The target was a bacterial holo-[acyl-carrier-protein] synthase.

Target sequence: MPVVGVGTDVADVARFARLLERGGQRFLERWFRPTEVEWLNTKKARARHTAAQFAAKEAALKAVRVPDLGPVRWREIEITHGLHGSPGVVVHGSVRELADAAGVSDFHLALWHDDRVATATVVAVSEPARQLP

Starting nanobody, numbered sequentially along the chain: QVQLQESGGGLVQAGGSLRLSCAASGNLSGLLGMGWYRQAPGKERELVAGISRGGRTYYADSVKGRFTISRDNAKNTVYLQMNSLKPEDTAVYYCAVVLYSDSPDNLREKYWGQGTQVTVSS

Modelled complex:
């Protein structure tokens, strides 16, 4: 799978603790999709997991080369958790259009976090070119 | 509070060059990126070029290969080298910076310069 782009981000857990304290459920619902909000609400260490989800969205934007200065539709970048809790990225709407224009067919996501920081790396890949015999 | 000081605009003949600069000062904690927008009369303001905290660059298709953005981290200054200028590049150019915000209502905060006129004559 050819690599189209790679993005990484580091998020401060304390920042997300403050954002959650100030905005509560309205903060989550404003910036995350319903499926993400449901998942985050199951977590005891909610600030840590929210920071990780946000770092993943930032890393995904970087991987598809969305400009940092441009508007960001955060709910169009969905962080999913599979059957065994494996994280993934699904993009929607205008972010999907940008990813498609960049030739992105899939994303791979790696997360790490503790009580102070959350990190994310996203690799955006394209389908392999069809090889001739 | 963030303050932006722009310079380098002016009048130039088609095919010419200009270099814009923008010095940012104040509290830049959480800086995500810096760059340039432009707005021609009757048009919406558009992102022209940007440079992230990590050094990644973005260019609008209309300026690729002609404009180069760069940054001096020690001075918190961003530059836009504009070569092979065309009359359609005529616009007010605005410096912008984007920072993380601690507000739950705005995850990012954008600050603008006052703008500098670039006029490209035939």
């Amino acid at each position: 799978m050819p690599v189209v782009g790679v993005g990484t981000d580091v998020a401060d857990v304390a920042r997300f603790a403050r954002l959650l304290e100030r905005g509560g459920q309205r903060f989550l619902e404003r910036w995350f999709r319903p499926t993400e909000v449901e998942w985050l609400n199951t977590k005891k260490a909610r600030a840590r997991h929210t920071a990780a989800q946000f770092a993943a969205k930032e890393a995904a934007l970087k991987a598809v080369r969305v400009p940092d200065l441009g508007p960001v539709r955060w709910r169009e970048i969905e962080i999913t958790h599979g059957l065994h809790g494996s994280p993934g990225v699904v993009v929607h709407g205008s972010v999907r259009e940008l990813a498609d224009a960049a030739g992105v067919s899939d994303f791979h996501l790696a997360l790490w976090h503790d009580d102070r920081v959350a990190t994310a790396t996203v690799v955006a890949v394209s389908e392999p070119a069809r090889q001739l015999p | 509070q963030v303050q932006l000081q722009e310079s380098g605009g002016g009048l130039v003949q088609a095919g010419g060059s200009l270099r814009l600069s923008c010095a940012a000062s104040g509290n830049l904690s959480g800086l995500l990126g810096m760059g340039w927008y432009r707005q021609a009369p009757g048009k919406e303001r558009e992102l022209v070029a940007g440079i992230s905290r990590g050094g990644r660059t973005y260019y609008a298709d209309s300026v690729k290969g002609r404009f180069t953005i760069s940054r001096d981290n020690a001075k918190n200054t961003v530059y836009l080298q504009m070569n092979s200028l065309k009359p359609e590049d005529t616009a007010v150019y605005y410096c912008a910076v984007v920072l993380y915000s601690d507000s739950p209502d705005n995850l990012r905060e954008k600050y603008w310069g006052q703008g500098t006129q670039v006029t490209v004559s035939s």

All structures and effects on binding described here were predicted by computer, not measured.

## Trial 1: A96M

The CDR3 swap A96M was predicted to impair binding. Ala96 had only grazed the target's Leu69, and methionine rested against it, while the binder's Tyr100 lost contact with the target's Phe54. The extra bulk may have disturbed the loop, and the starting design remained the current lead.

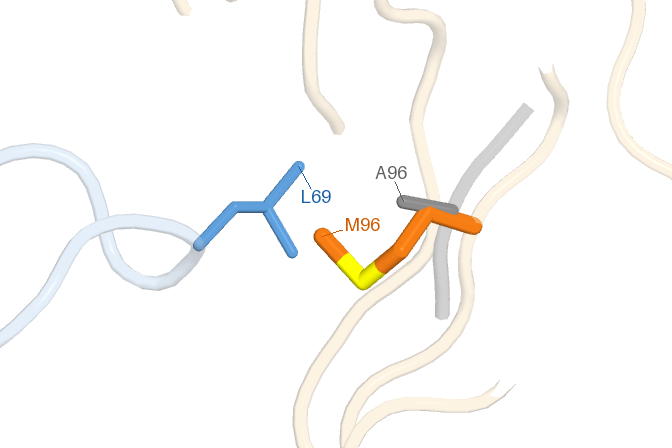
A96M beside the target's Leu69, with the old side chain in gray, the new one in orange and target residues in blue. In every panel, a dashed line is a polar contact in that particular model; some don't hold up in repeat predictions, and the text doesn't count them.

## Trial 2: S103D and R108K

Together, the CDR3 swaps S103D and R108K were predicted to improve binding. Asp103, like the serine, hardly reached the target's Leu19. Lys108 gave up arginine's salt bridge to the target's Glu58, kept the backbone hydrogen bond to Asp68 and the contact with Trp74, and added Val72. The binder's Leu107 also settled against Leu19. Neither swap could be credited alone, and both were carried forward.

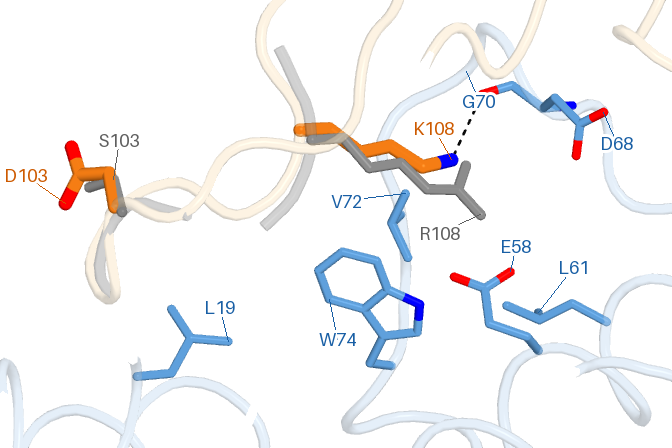
S103D and R108K with the target's Leu19, Glu58, Asp68, Val72 and Trp74.

## Trial 3: Y100F

With Y100F in CDR3, predicted binding was essentially unchanged. In the current lead, Tyr100 lay against the target's Arg15 and Phe54 and hydrogen-bonded to Glu58. Phenylalanine lost that bond but kept the other contacts and reached Phe16, suggesting that the hydroxyl was dispensable. The swap was not kept.

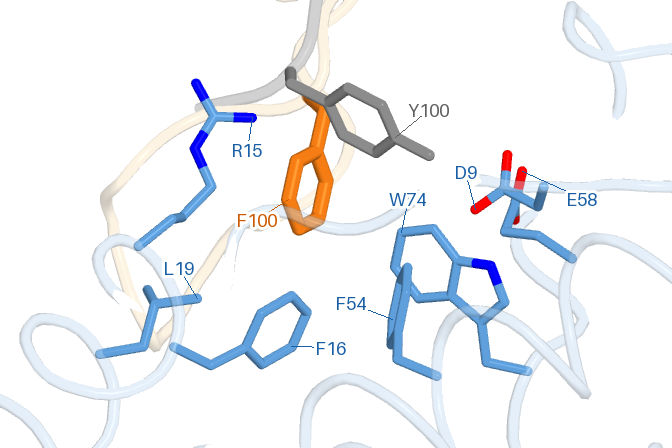
Y100F among the target's Arg15, Phe16, Phe54 and Glu58.

## Trial 4: M34N

M34N, in CDR1, was predicted to be damaging and was dropped. Both side chains barely met the target's Leu69, but the binder's Tyr37 stopped packing against Leu69 and its Tyr100 left Phe54. Position 34 usually points into a nanobody's core, so a polar residue may have unsettled the fold beneath the binding surface.

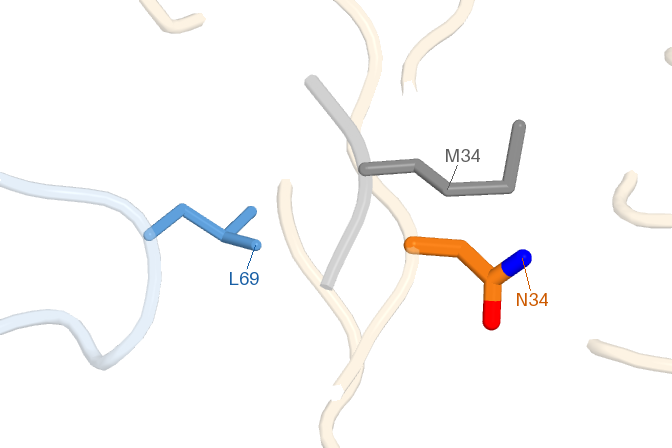
M34N near the target's Leu69.

## Trial 5: G33A

The CDR1 swap G33A was predicted to be advantageous and joined the current lead. Glycine had scarcely touched the target's Leu69, whereas alanine's methyl group sat against it. That small hydrophobic addition probably filled a gap, even though the binder's Tyr37 lost its own packing with Leu69.

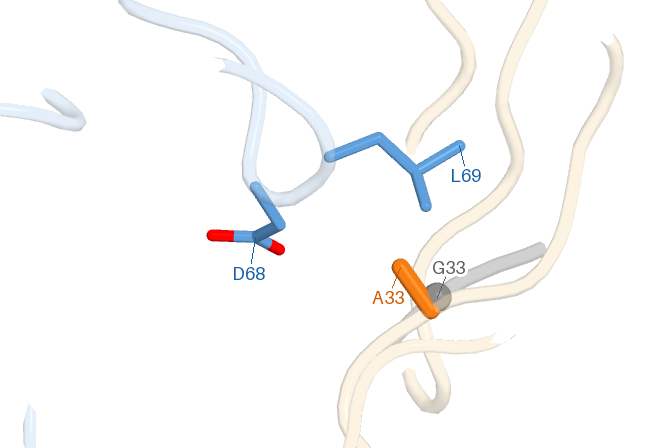
G33A beside the target's Asp68 and Leu69.

## Trial 6: Y100R

Predicted binding was improved by Y100R, which was carried forward. Arginine gave up tyrosine's contact with the target's Phe54 and its hydrogen bond to Glu58. It stayed against Arg15, bringing like charges close together. Arginine side chains can stack despite their charge, but these contacts did not account for the gain.

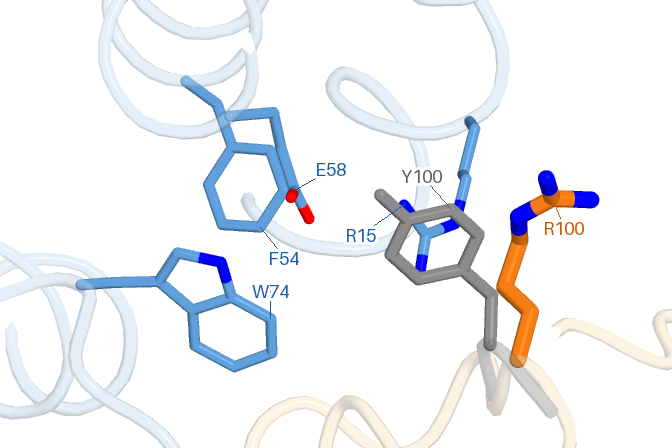
Y100R with the target's Arg15, Phe54, Glu58 and Trp74.

## Trial 7: Y58L

Y58L, in CDR2, was predicted to impair binding. Leucine touched the target's Pro67 as tyrosine had, and the binder's Arg56 gained a hydrogen bond to the backbone of the target's Lys62. A flat aromatic ring may suit the proline better than a branched side chain does. Tyr58 stayed.

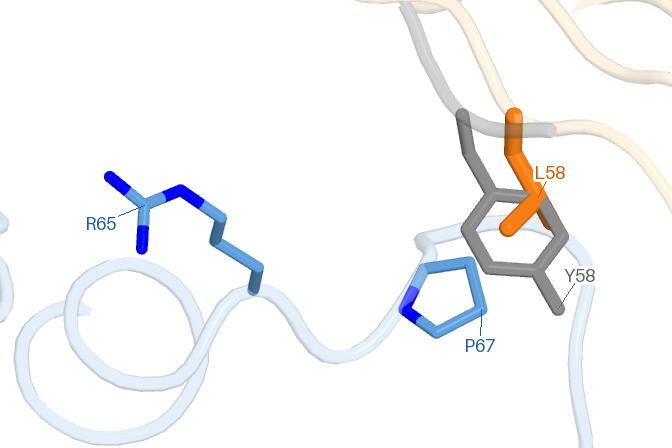
Y58L next to the target's Arg65 and Pro67.

## Trial 8: L107E

The CDR3 swap L107E reduced predicted binding and was discarded. Leu107 had nestled among the target's Leu19, Phe27, Trp31, Phe54 and Trp74. Glutamate kept the tryptophans, touched Val72 and formed a salt bridge with Arg30, but left Leu19 and the phenylalanines. The ion pair apparently could not repay the loss of a hydrophobic side chain from this largely aromatic pocket.

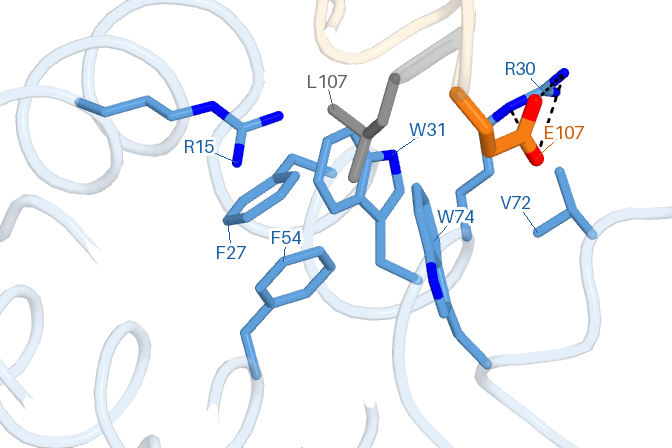
L107E among the target's Phe27, Arg30, Trp31, Phe54, Val72 and Trp74.

## Trial 9: D102S

D102S, in CDR3, was predicted to be severely damaging. Asp102 had formed salt bridges with the target's Arg15 and Arg18, and its backbone had hydrogen-bonded to Arg22. The serine variant could not be placed reliably on the target, so its contacts were unknown. The negative charge probably anchored the loop to this arginine-rich helix, and Asp102 was retained.

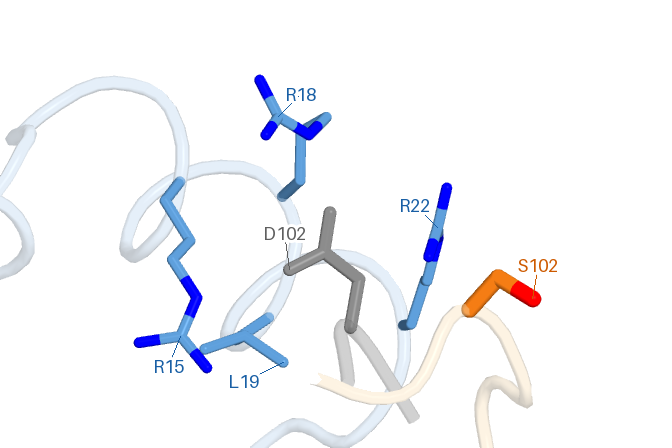
D102S laid onto the earlier design's pose, with the target's Arg15, Arg18, Leu19 and Arg22.

## Trial 10: Y58F and R100V

Combining Y58F with R100V was predicted to impair binding, and neither was kept. Phe58 preserved the contact with the target's Pro67. Val100 still touched the target's Arg15, now without a like charge, and the backbone of the binder's Leu107 gained a hydrogen bond to Arg15. These contacts offered no clear reason for the decline, nor showed which swap caused it.

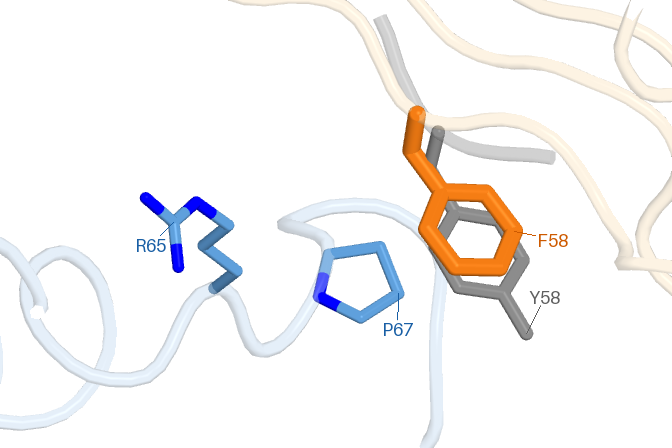
Y58F beside the target's Arg65 and Pro67.

## Trial 11: P104E and K108R

Predicted binding was reduced by P104E with K108R, so the current lead stood. Pro104 had fitted against the target's Leu19, Arg22, Gly23 and Phe27. Glutamate lost Leu19 but made salt bridges to Arg22 and Arg26, while Arg108 restored the bridge to Glu58. The binder's Ala33 reached the target's Asp68, and its Leu107 left Trp74. Losing proline's rigidity and nonpolar fit may have outweighed the new ion pairs, though the swaps were not separated.

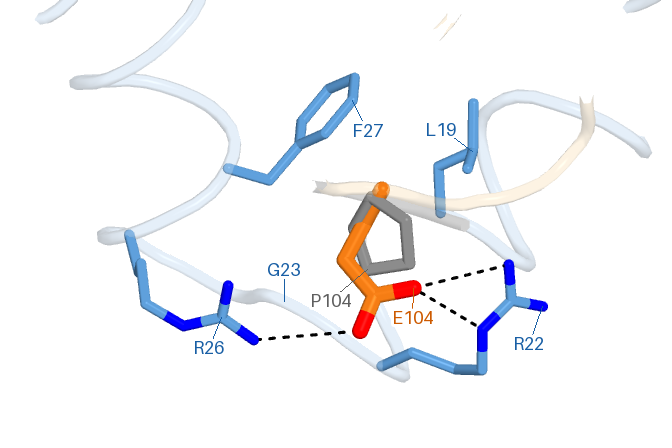
P104E with the target's Leu19, Arg22, Gly23, Arg26 and Phe27.

## Trial 12: A33K and G50N

A33K in CDR1 and G50N in CDR2 were together predicted to impair binding greatly and were rejected. Ala33 had rested on the target's Leu69 and Gly50 had brushed it, but neither replacement held a stable contact. The binder's Tyr37 lost its hydrogen bond to the Leu69 backbone, its Val98 left Leu69, and its Leu47 left Pro67. Binder residues Leu107 and Lys108 gained polar links to Arg15 and Glu58, respectively. One or both larger side chains probably crowded out the target's loop.

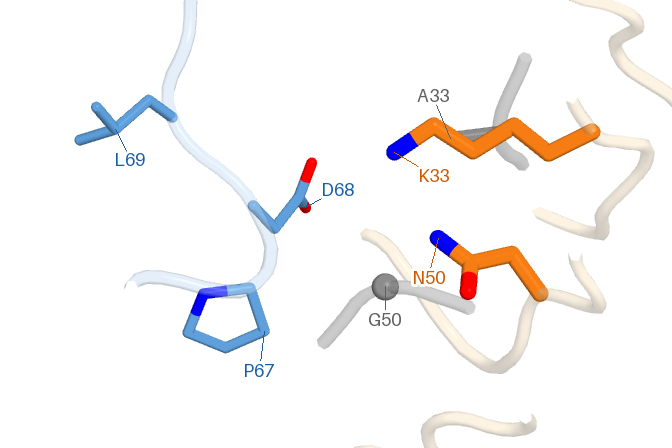
A33K and G50N near the target's Pro67, Asp68 and Leu69.

## Trial 13: Y58F and K108R

The pair Y58F and K108R was predicted to be tolerated, with no real gain, and was not adopted. Phe58 stayed against the target's Pro67. Arg108 kept lysine's contacts and added salt bridges to the target's Glu58 and Asp68. Unless the effects cancelled, both swaps were close to neutral, which pointed to R100V and P104E as the likelier liabilities in trials 10 and 11.

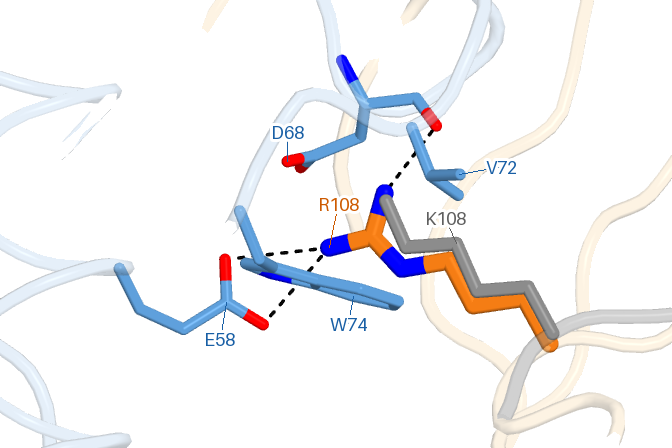
K108R among the target's Glu58, Asp68, Val72 and Trp74.

## Trial 14: G35R and Y58F

With G35R in CDR1 alongside Y58F, predicted binding was sharply reduced, and the current lead was retained. Gly35 had only skimmed the target's Leu69. Arginine formed a salt bridge with the target's Asp68, but binder residues Ala33 and Tyr37 lost their hold on Leu69, and Leu47 and Phe58 came away from Pro67. The polar links gained by Leu107 and Lys108 in trial 12 reappeared. Since Y58F had been tolerated in trial 13, arginine's bulk was the likelier cause.

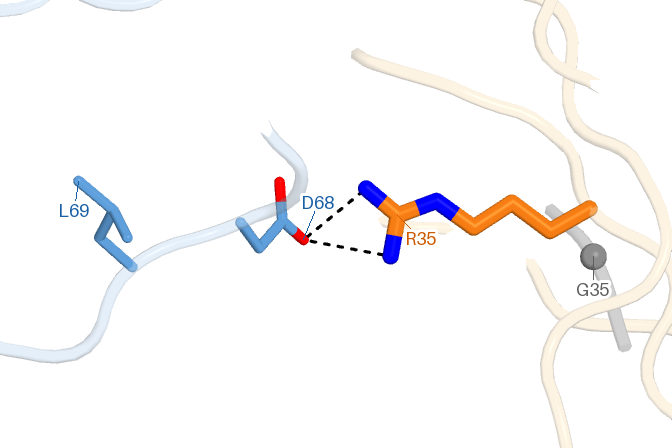
G35R beside the target's Asp68 and Leu69.

## Trial 15: R100L and N106R

The CDR3 swaps R100L and N106R were jointly predicted to be damaging and were not kept. Leu100 remained against the target's Arg15. Asn106 had lightly touched the target's Arg30 and Trp31, and arginine grazed only Trp31. The binder's Lys108 gained a salt bridge to Glu58. The contacts left the loss unexplained, although trial 10 had also fared worse with an aliphatic residue replacing Arg100.

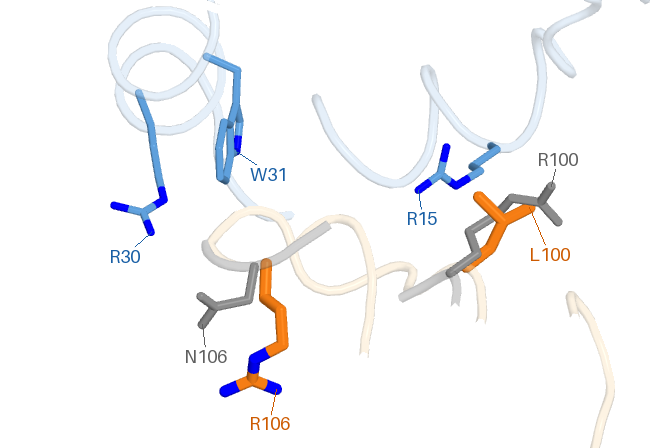
R100L and N106R with the target's Arg15, Arg30 and Trp31.

## What the predictions favored

The best design came from trial 6 and carried G33A, Y100R, S103D and R108K. Its predicted binding was greatly improved over the start, with a confidently modelled interface.

Final sequence: QVQLQESGGGLVQAGGSLRLSCAASGNLSGLLAMGWYRQAPGKERELVAGISRGGRTYYADSVKGRFTISRDNAKNTVYLQMNSLKPEDTAVYYCAVVLRSDDPDNLKEKYWGQGTQVTVSS

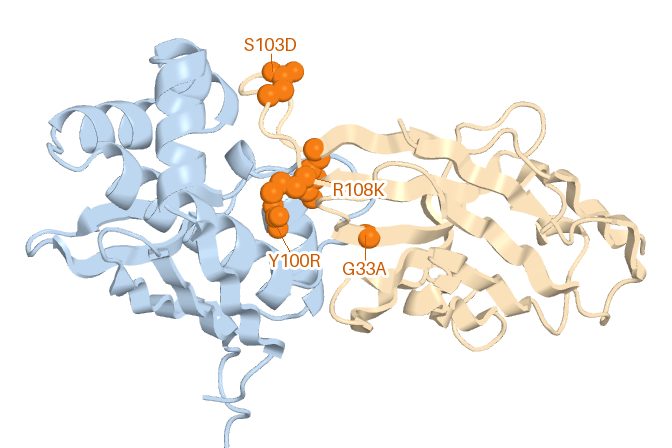
The whole final complex, with the target in pale blue, the binder in pale orange and side chains that differ from the start as orange spheres.

Against the target's helices, the predictions favored a CDR3 with a negative charge at 102 for Arg15 and Arg18, hydrophobic Leu107 in the aromatic pocket and, less certainly, proline at 104. Arginine did best at 100, for unclear reasons, and either lysine or arginine appeared acceptable at 108. The binder's Asp105 paired with the target's Arg26 but was never varied.

Around the target's Pro67 and Leu69, the predictions favored a snug surface: alanine at binder position 33, an aromatic ring at 58 and room left by Gly35 and probably Gly50. The untested binder residues Tyr37, Leu47, Val98 and Lys110 also held this loop.

The changes to avoid were added bulk beside Leu69, a polar replacement for the binder's Met34, loss of the charge at 102, and new salt bridges made at the expense of hydrophobic fit.